The target is the flagellar protein FliS from Bacillus sp. FJAT-27225.

Target sequence: MDIETLEELLLGNTGLLISLRMGDGVQQVKVSQIIEVIDHLSEEWAESESIPKKAANLFVDLYAAAYSTLGLYSEEEMIRIEDAVDKIMDSVRKCWSDKTV

Starting nanobody, numbered sequentially along the chain: QVQLQESGGGLVQAGGSLRLSCATSTHLSSILIMAWFRQAPGKEREFVAVLNLDTGATDYANSVKNRFTISRDNAKNTVYLQMNSLKPEDTAVYYCAARPKDLPPGGGIRFLNWGQGTQVTVSS

Backbone model:
């Protein structure tokens, strides 16, 4: 899986951010697919001192964009969304973390 | 089936303002989410703004934040997009979309109720 696949999963017509903005909430299958792609990319980059600029562009606003949608949802739904976003961000941090984190 | 009709598009100079309207065929009380998307030539349709009609919460694309405001008039069953400080890159066909309260989740944007679009052209 590559960075273009990640972009589609986040920003595509059924992507995470579009679904959140339209009141569709989080879909667990989509969250799992996103985590799988990010974890795969993290392993590919493990020997590098850098990540691609396109990846950095996707990651820099991901947390903020997802969290800005929370006001659209009930408290119960917000908790599920926060949990999903936290799991995704755990995977994002692997892309530049030392393994002792 | 919620029917949507956009209006208010046109030609405007950079720095100018327009207000788009989206009239609905039903009371806004039957709709959960109203949103604006736009599509420039050769580009994919992109999100602009969203309003949750139950809570009043809004969200905006970063490119339009602080320049565009989504609002509603319940008596007229109409949602608006106030566009200020317009830029040439705002040139697009603007679409409103509705998510009815009875629409099941998981379908993405293709199952929303969509308007026909209104052209906005911003000249420099």
């Amino acid at each position: 899986m590559d960075i273009e696949t990640l972009e589609e999963l986040l920003l595509g017509n059924t992507g995470l951010l579009i679904s959140l903005r339209m009141g569709d909430g989080v879909q667990q299958v989509k969250v799992s697919q996103i985590i799988e792609v990010i974890d795969h990319l993290s392993e590919e980059w493990a020997e590098s001192e850098s990540i691609p600029k396109k990846a950095a562009n996707l990651f820099v606003d991901l947390y903020a964009a997802a969290y800005s949608t929370l006001g659209l949802y009930s408290e119960e739904e917000m908790i599920r969304i926060e949990d999903a976003v936290d799991k995704i961000m755990d995977s994002v941090r692997k892309c530049w973390s030392d393994k002792t984190v | 089936q919620v029917q949507l009709q956009e209006s208010g598009g046109g030609l405007v100079q950079a720095g100018g303002s327009l207000r788009l309207s989206c009239a609905t065929s039903t009371h806004l009380s039957s709709i959960l989410i109203m949103a604006w998307f736009r599509q420039a030539p050769g580009k994919e349709r992109e999100f602009v703004a969203v309003l949750n009609l139950d809570t009043g919460a809004t969200d905006y694309a970063n490119s339009v934040k602080n320049r565009f405001t989504i609002s509603r008039d319940n008596a007229k069953n109409t949602v608006y997009l106030q566009m200020n400080s317009l830029k040439p890159e705002d040139t697009a066909v603007y679409y409103c979309a509705a998510r009815p309260k009875d629409l099941p989740p998981g379908g993405g944007i293709r199952f929303l109720n969509w308007g026909q679009g209104t052209q906005v052209t911003v000249s420099s």

All structures and binding effects here are computed, and confirming them would take experiments.

## Round 1: P105V

The binder's Pro105, in CDR3, only grazes the target's Asp24 and Gln27. What happens when valine replaces it?

Prediction: Binding is greatly reduced, and no reliable bound arrangement emerges. Such light contacts do not explain the loss, but proline's rigid ring may help shape the loop.

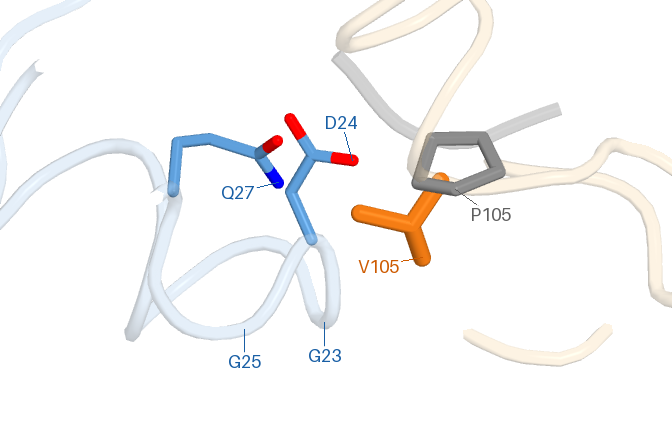
P105V overlaid on the parent pose, with the old side chain gray, the new one orange and target residues, including Asp24 and Gln27, blue. Throughout, dashed lines are the polar contacts of just the one model drawn; only those that persist from model to model count as bonds in the text.

## Round 2: R99G

Arg99 in CDR3 lies against the target's Asp24 and forms a salt bridge with it. How does glycine fare here?

Prediction: Expected binding is sharply reduced, leaving the binder's placement uncertain. Glycine has no side chain to pair with the aspartate, which is the likely cause.

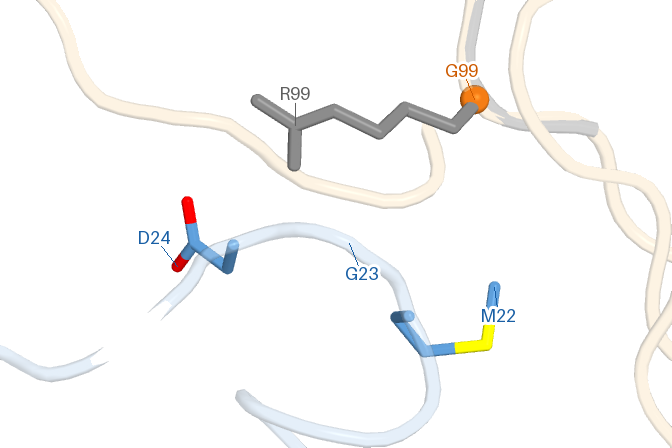
R99G overlaid on the parent pose, beside target Met22, Gly23 and Asp24.

## Round 3: L112K

Leu112 in CDR3 rests against the target's Met22. What does a lysine do in its place?

Prediction: The substitution strongly reduces modelled binding and gives no dependable complex. A charged amine is probably a poor neighbor for the nonpolar methionine.

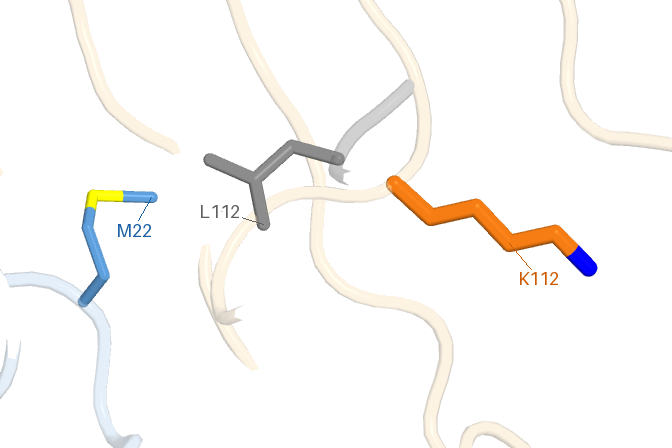
L112K superimposed on the parent pose, next to target Met22.

## Round 4: N52K, D59K, L112N

In CDR2, Asn52 hydrogen-bonds to the backbone of target Leu72, and Asp59 to target Ser68. What if both become lysine, while Leu112, beside target Met22, becomes asparagine?

Prediction: Computed binding is much reduced, with no clear docking position. Disrupted hydrogen bonds and lost nonpolar contact could both contribute, and their effects cannot be separated.

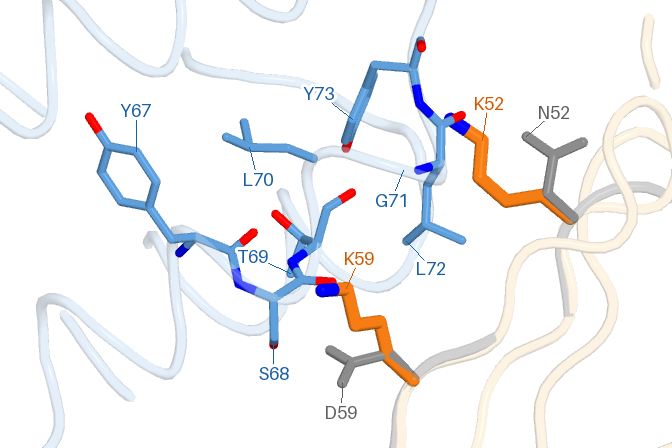
D59K and N52K overlaid on the parent pose, along target Tyr67 to Tyr73.

## Round 5: L112S

Serine is small, polar and uncharged. How does it compare with the binder's Leu112 as a partner for target Met22?

Prediction: Binding is greatly reduced, and the model cannot place the binder reliably. Together with L112K, this suggests that the position needs hydrophobic bulk, and that avoiding a charge is not enough.

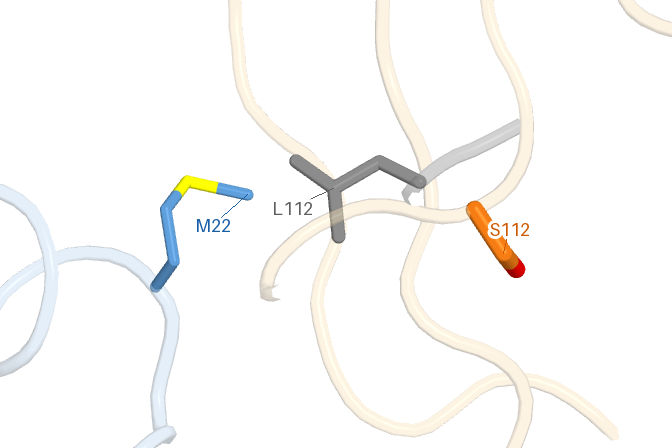
L112S laid onto the parent pose, with target Met22.

## Round 6: R99Q

Glutamine can form hydrogen bonds but carries no charge. What follows when it replaces Arg99, the binder's salt-bridge partner for target Asp24?

Prediction: There is a large reduction in expected binding, and the complex is poorly defined. As with glycine, the missing positive charge is a plausible reason.

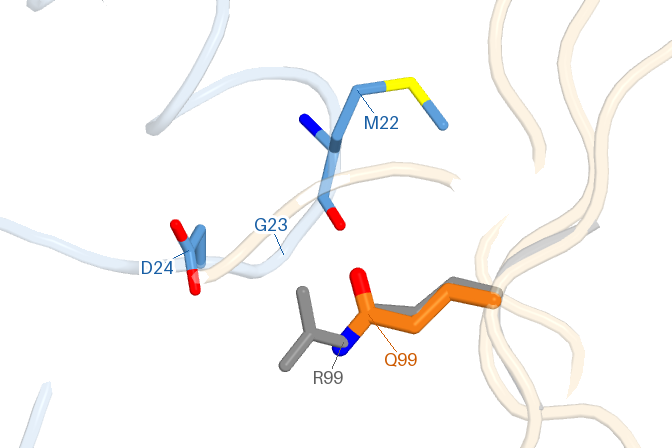
R99Q overlaid on the parent pose, near target Met22, Gly23 and Asp24.

## Round 7: V50P, N52D, D59A

The binder's Val50 touches target Leu72, while its Asn52 and Asp59 hydrogen-bond to the target's Leu72 backbone and Ser68, respectively. What comes of changing all three?

Prediction: Modelled binding is reduced, without a trustworthy pose. Proline may distort the strand, aspartate lacks asparagine's hydrogen-bond donor, and alanine's side chain cannot hydrogen-bond, so any could be responsible.

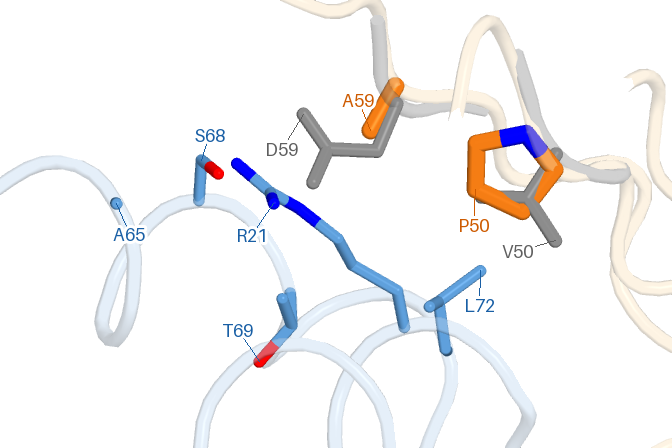
D59A and V50P laid onto the parent pose, near target Arg21, Ser68 and Leu72.

## Round 8: P105F, G106S, I109V

In CDR3, Pro105 brushes target Asp24 and Gln27, the Gly106 backbone hydrogen-bonds to that aspartate, and Ile109 sits against target Asn13 and Ile18. How does the loop take these substitutions?

Prediction: Together they reduce computed binding. The new contacts are uncertain, though replacing both a proline and a glycine could alter the loop's shape.

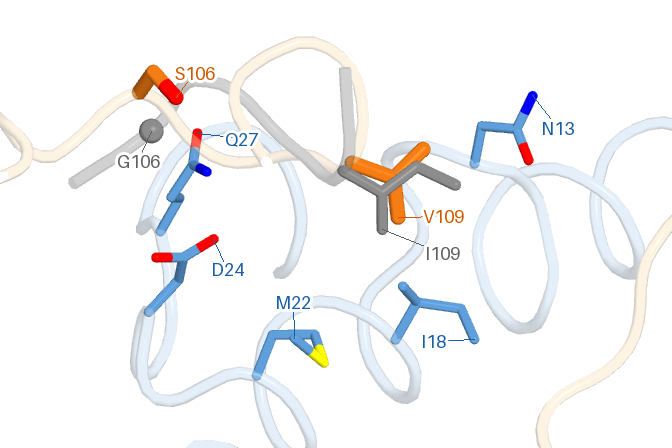
I109V and G106S, with target Asn13, Ile18, Met22, Asp24 and Gln27.

## Round 9: I33M, N52D, G106N

Ile33 in CDR1 lies against target Met22 and Gly23. The binder's Asn52 and Gly106 hydrogen-bond to target Leu72 and Asp24, respectively. What is the effect of replacing them together?

Prediction: Binding is heavily reduced, and no convincing complex forms in the model to show why. The starting design is still the parent sequence.

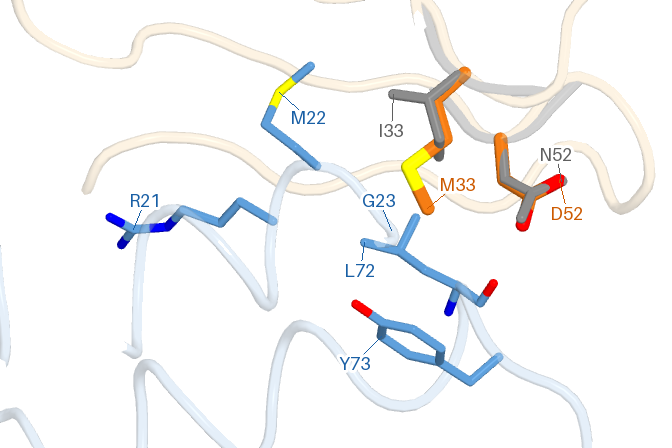
I33M and N52D overlaid on the parent pose, near target Met22, Gly23 and Leu72.

## Round 10: N52R

The binder's Asn52 hydrogen-bonds to the backbone of target Leu72. What does the longer, positively charged arginine do here?

Prediction: Expected binding is greatly improved, and N52R enters the parent sequence. Arg52 keeps the hydrogen bond and also lies against target Leu72, while the binder's Arg99 gains a bond to the backbone of target Met22. Arginine's length probably lets it combine polar and nonpolar contact.

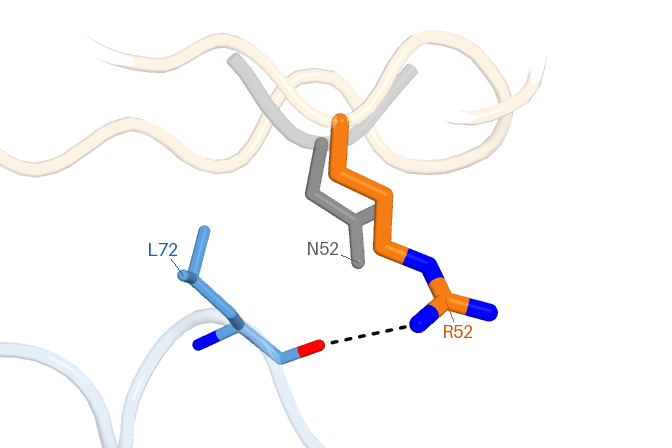
N52R beside target Leu72.

## Round 11: D59I, R99T, I109M

The binder's Asp59 hydrogen-bonds to target Ser68 and touches Thr69. Its Arg99 engages target Asp24 and the Met22 and Gly23 backbone, and its Ile109 meets target Asn13 and Ile18. How does this triple substitution fare?

Prediction: Modelled binding is sharply reduced, with no settled pose. Given rounds 2 and 6, losing the charge at position 99 is a likely contributor.

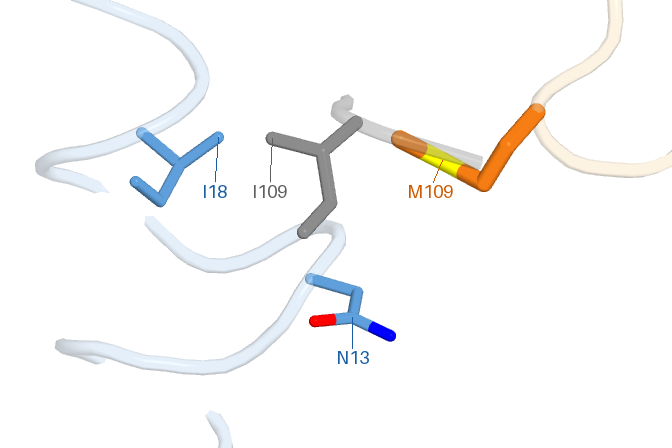
I109M superimposed on the parent pose, with target Asn13 and Ile18.

## Round 12: T55R, G107I, I109V

Thr55 in CDR2 has no consistent target contact. In CDR3, Gly107 skims target Asn13, Thr14 and Asp24, while Ile109 touches target Asn13 and Ile18, sharing a backbone hydrogen bond with the former. What happens when all three change?

Prediction: Computed binding is improved, and all three substitutions are carried forward. Arg55 hydrogen-bonds to the backbone of target Leu72 and Tyr73, and Ile107 only grazes target Asp24. Val109 nestles against target Thr14, Ile18, Ser19 and Met22, its backbone bonding to Asp24. Arginine's reach and a reseated CDR3 may both help, but neither is tested alone.

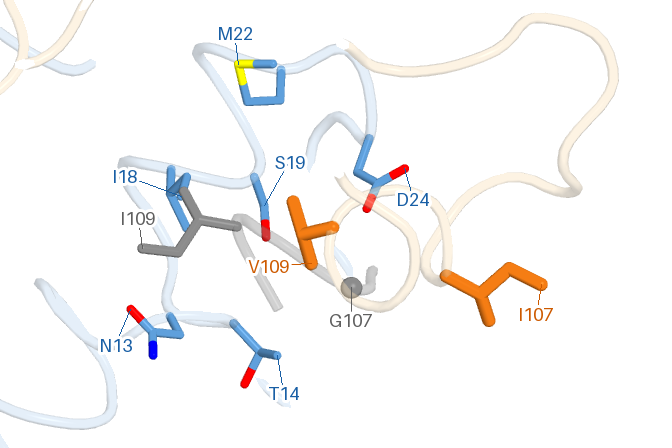
I109V and G107I, with the old binder laid onto the new pose, near target Thr14, Ile18, Met22 and Asp24.

## Round 13: I33K, R52L, G106S

The binder's Ile33 contacts target Met22, its Arg52 bonds to and rests on target Leu72, and its Gly106 now lightly touches target Asp24 and Gln27. What do these replacements bring?

Prediction: They greatly reduce expected binding and leave the pose in doubt. Lysine may put a charge against the methionine, and leucine cannot make arginine's side-chain hydrogen bond.

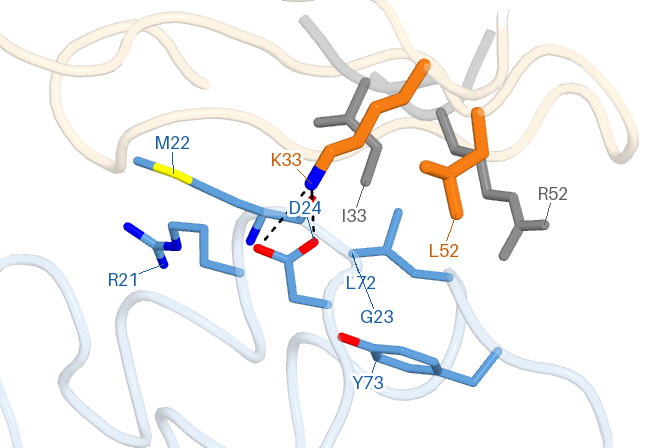
I33K and R52L, with target residues including Met22 and Leu72.

## Round 14: R110E, F111E, L112Y

In CDR3, Arg110 just reaches target Thr14, Phe111 has no lasting target contact, and Leu112 rests on target Met22. How do two glutamates and a tyrosine compare?

Prediction: Binding is improved, making this the parent sequence. Glu110 contacts target Asn13 and hydrogen-bonds to it through its own backbone, Glu111 finds no steady partner, and Tyr112 only brushes target Met22 and Asp24.

Elsewhere, target Met22 gains contact with the binder's Phe47 and Val50 but loses Ala35, and the binder's Ile33 reaches target Asp24. The binder's Phe37 leaves target Ile18, and its Asp59 loses the bond to target Ser68. The benefit may come from this wider rearrangement, so no single substitution earns the credit.

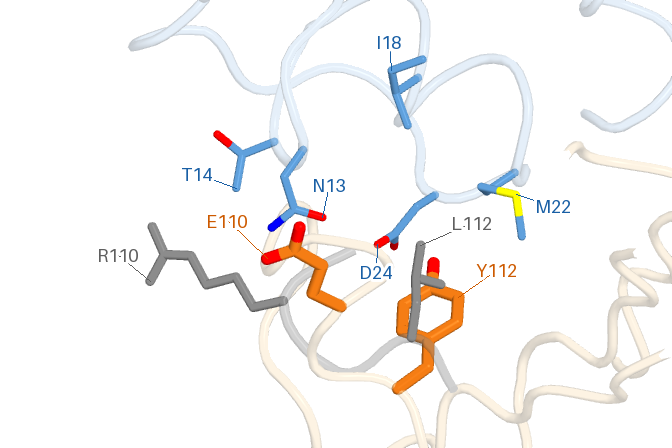
L112Y and R110E, with target Asn13, Thr14, Ile18, Met22 and Asp24.

## Round 15: R99K

The binder's Arg99 forms a salt bridge with target Asp24. What changes with lysine, which carries the same charge on a smaller group?

Prediction: The substitution improves modelled binding and joins the parent sequence. Lys99 keeps the salt bridge and also lies against the aspartate, although the binder's Pro105 loses contact with target Gln27. Lysine may simply fit this space better.

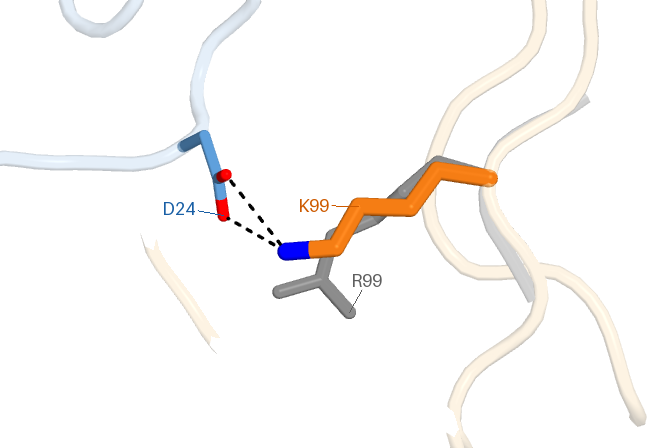
R99K beside target Asp24.

## Round 16: A57D, G106A, Y112R

Ala57 in CDR2 touches target Leu72. In CDR3, the Gly106 backbone hydrogen-bonds to target Asp24, and Tyr112 skims target Met22 and Asp24. What results from substituting all three?

Prediction: Computed binding is strongly reduced, so the parent sequence stays. The pose shifts, and Arg112 forms a salt bridge with target Asp24, hydrogen-bonds to target Asn13 and Ser19, and touches Ile18. However, Asp57 only grazes target Gly71, Ala106 has no steady contact, and the binder's Phe47 and Val50 leave target Met22. The new polar bonds apparently cannot offset these losses.

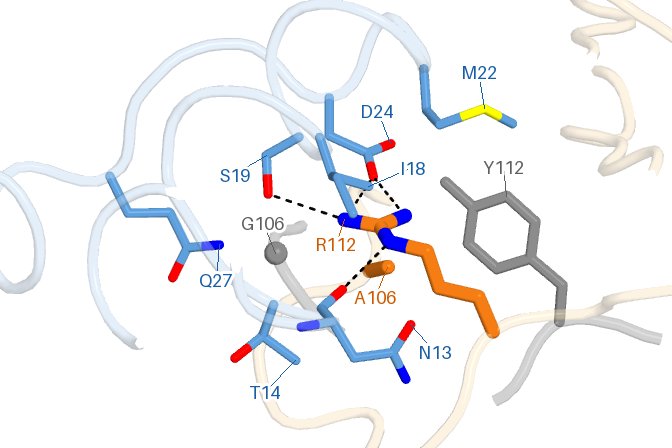
Y112R and G106A, with target residues including Asn13, Ser19, Met22 and Asp24.

## Round 17: A35N, D59N, G106R

Ala35 in CDR1 scarcely meets target Met22. The binder's Asp59 rests on target Leu72, and its Gly106 backbone bonds to target Asp24. How do two asparagines and an arginine fare?

Prediction: Expected binding is greatly reduced, and none is kept. Asn35 still hardly touches target Met22, while Asn59 adds a hydrogen bond to the backbone of target Ser68. Arg106 stretches along target Asp24 to Gln27, bonding to Asp24 and Val26. These richer contacts do not explain the loss; loop strain or the cost of burying polar groups might.

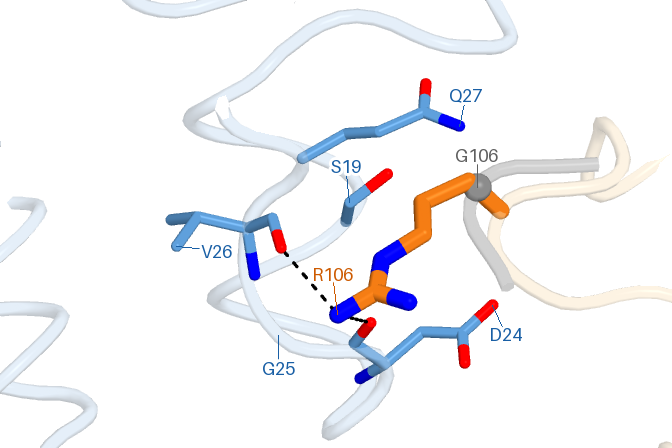
G106R, with target Ser19 and Asp24 to Gln27.

## What the predictions favor

The best design carries N52R, T55R, R99K, G107I, I109V, R110E, F111E and L112Y. Its predicted binding is greatly improved over the start, and its interface is modelled with confidence.

Final sequence: QVQLQESGGGLVQAGGSLRLSCATSTHLSSILIMAWFRQAPGKEREFVAVLRLDRGATDYANSVKNRFTISRDNAKNTVYLQMNSLKPEDTAVYYCAAKPKDLPPGIGVEEYNWGQGTQVTVSS

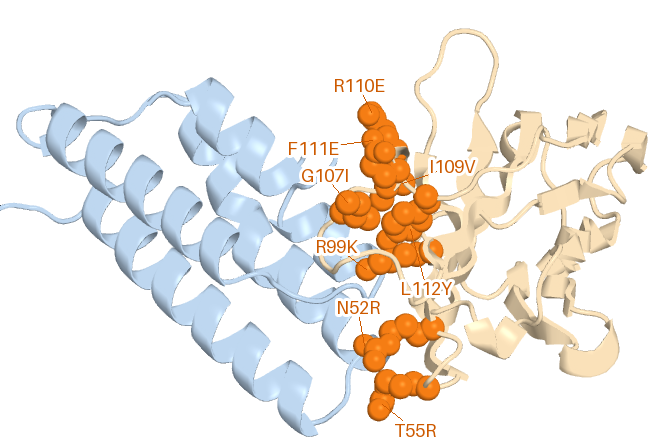
The final complex, with the target pale blue, the binder pale orange and side chains that differ from the start as orange spheres.

The predictions favor a hydrophobic surround for target Met22, supplied by the binder's Ile33, Phe37, Phe47, Val50 and Val109. Opposite target Asp24 they favor a positive charge at binder position 99, with lysine ahead of arginine where the two are compared.

In CDR2, long hydrogen-bond donors appear to suit the target's backbone. In the final model, Arg52 bonds to target Gly23 and forms a salt bridge with target Glu77, while Arg55 bonds to target Leu72 and Tyr73. The binder's Val50, Ala57 and Asp59 flank that leucine. CDR3 contributes its own backbone, linking Gly106 to target Asp24, and Val109 and Glu110 to target Asn13.

The predictions disfavor a neutral residue at binder position 99, lysine or serine at 112, and valine in place of Pro105. Keeping Gly106 also looks prudent, although it is only ever replaced alongside other residues. Extra polar contacts alone do not ensure better predicted binding, particularly when they come at the expense of the hydrophobic cover on target Met22.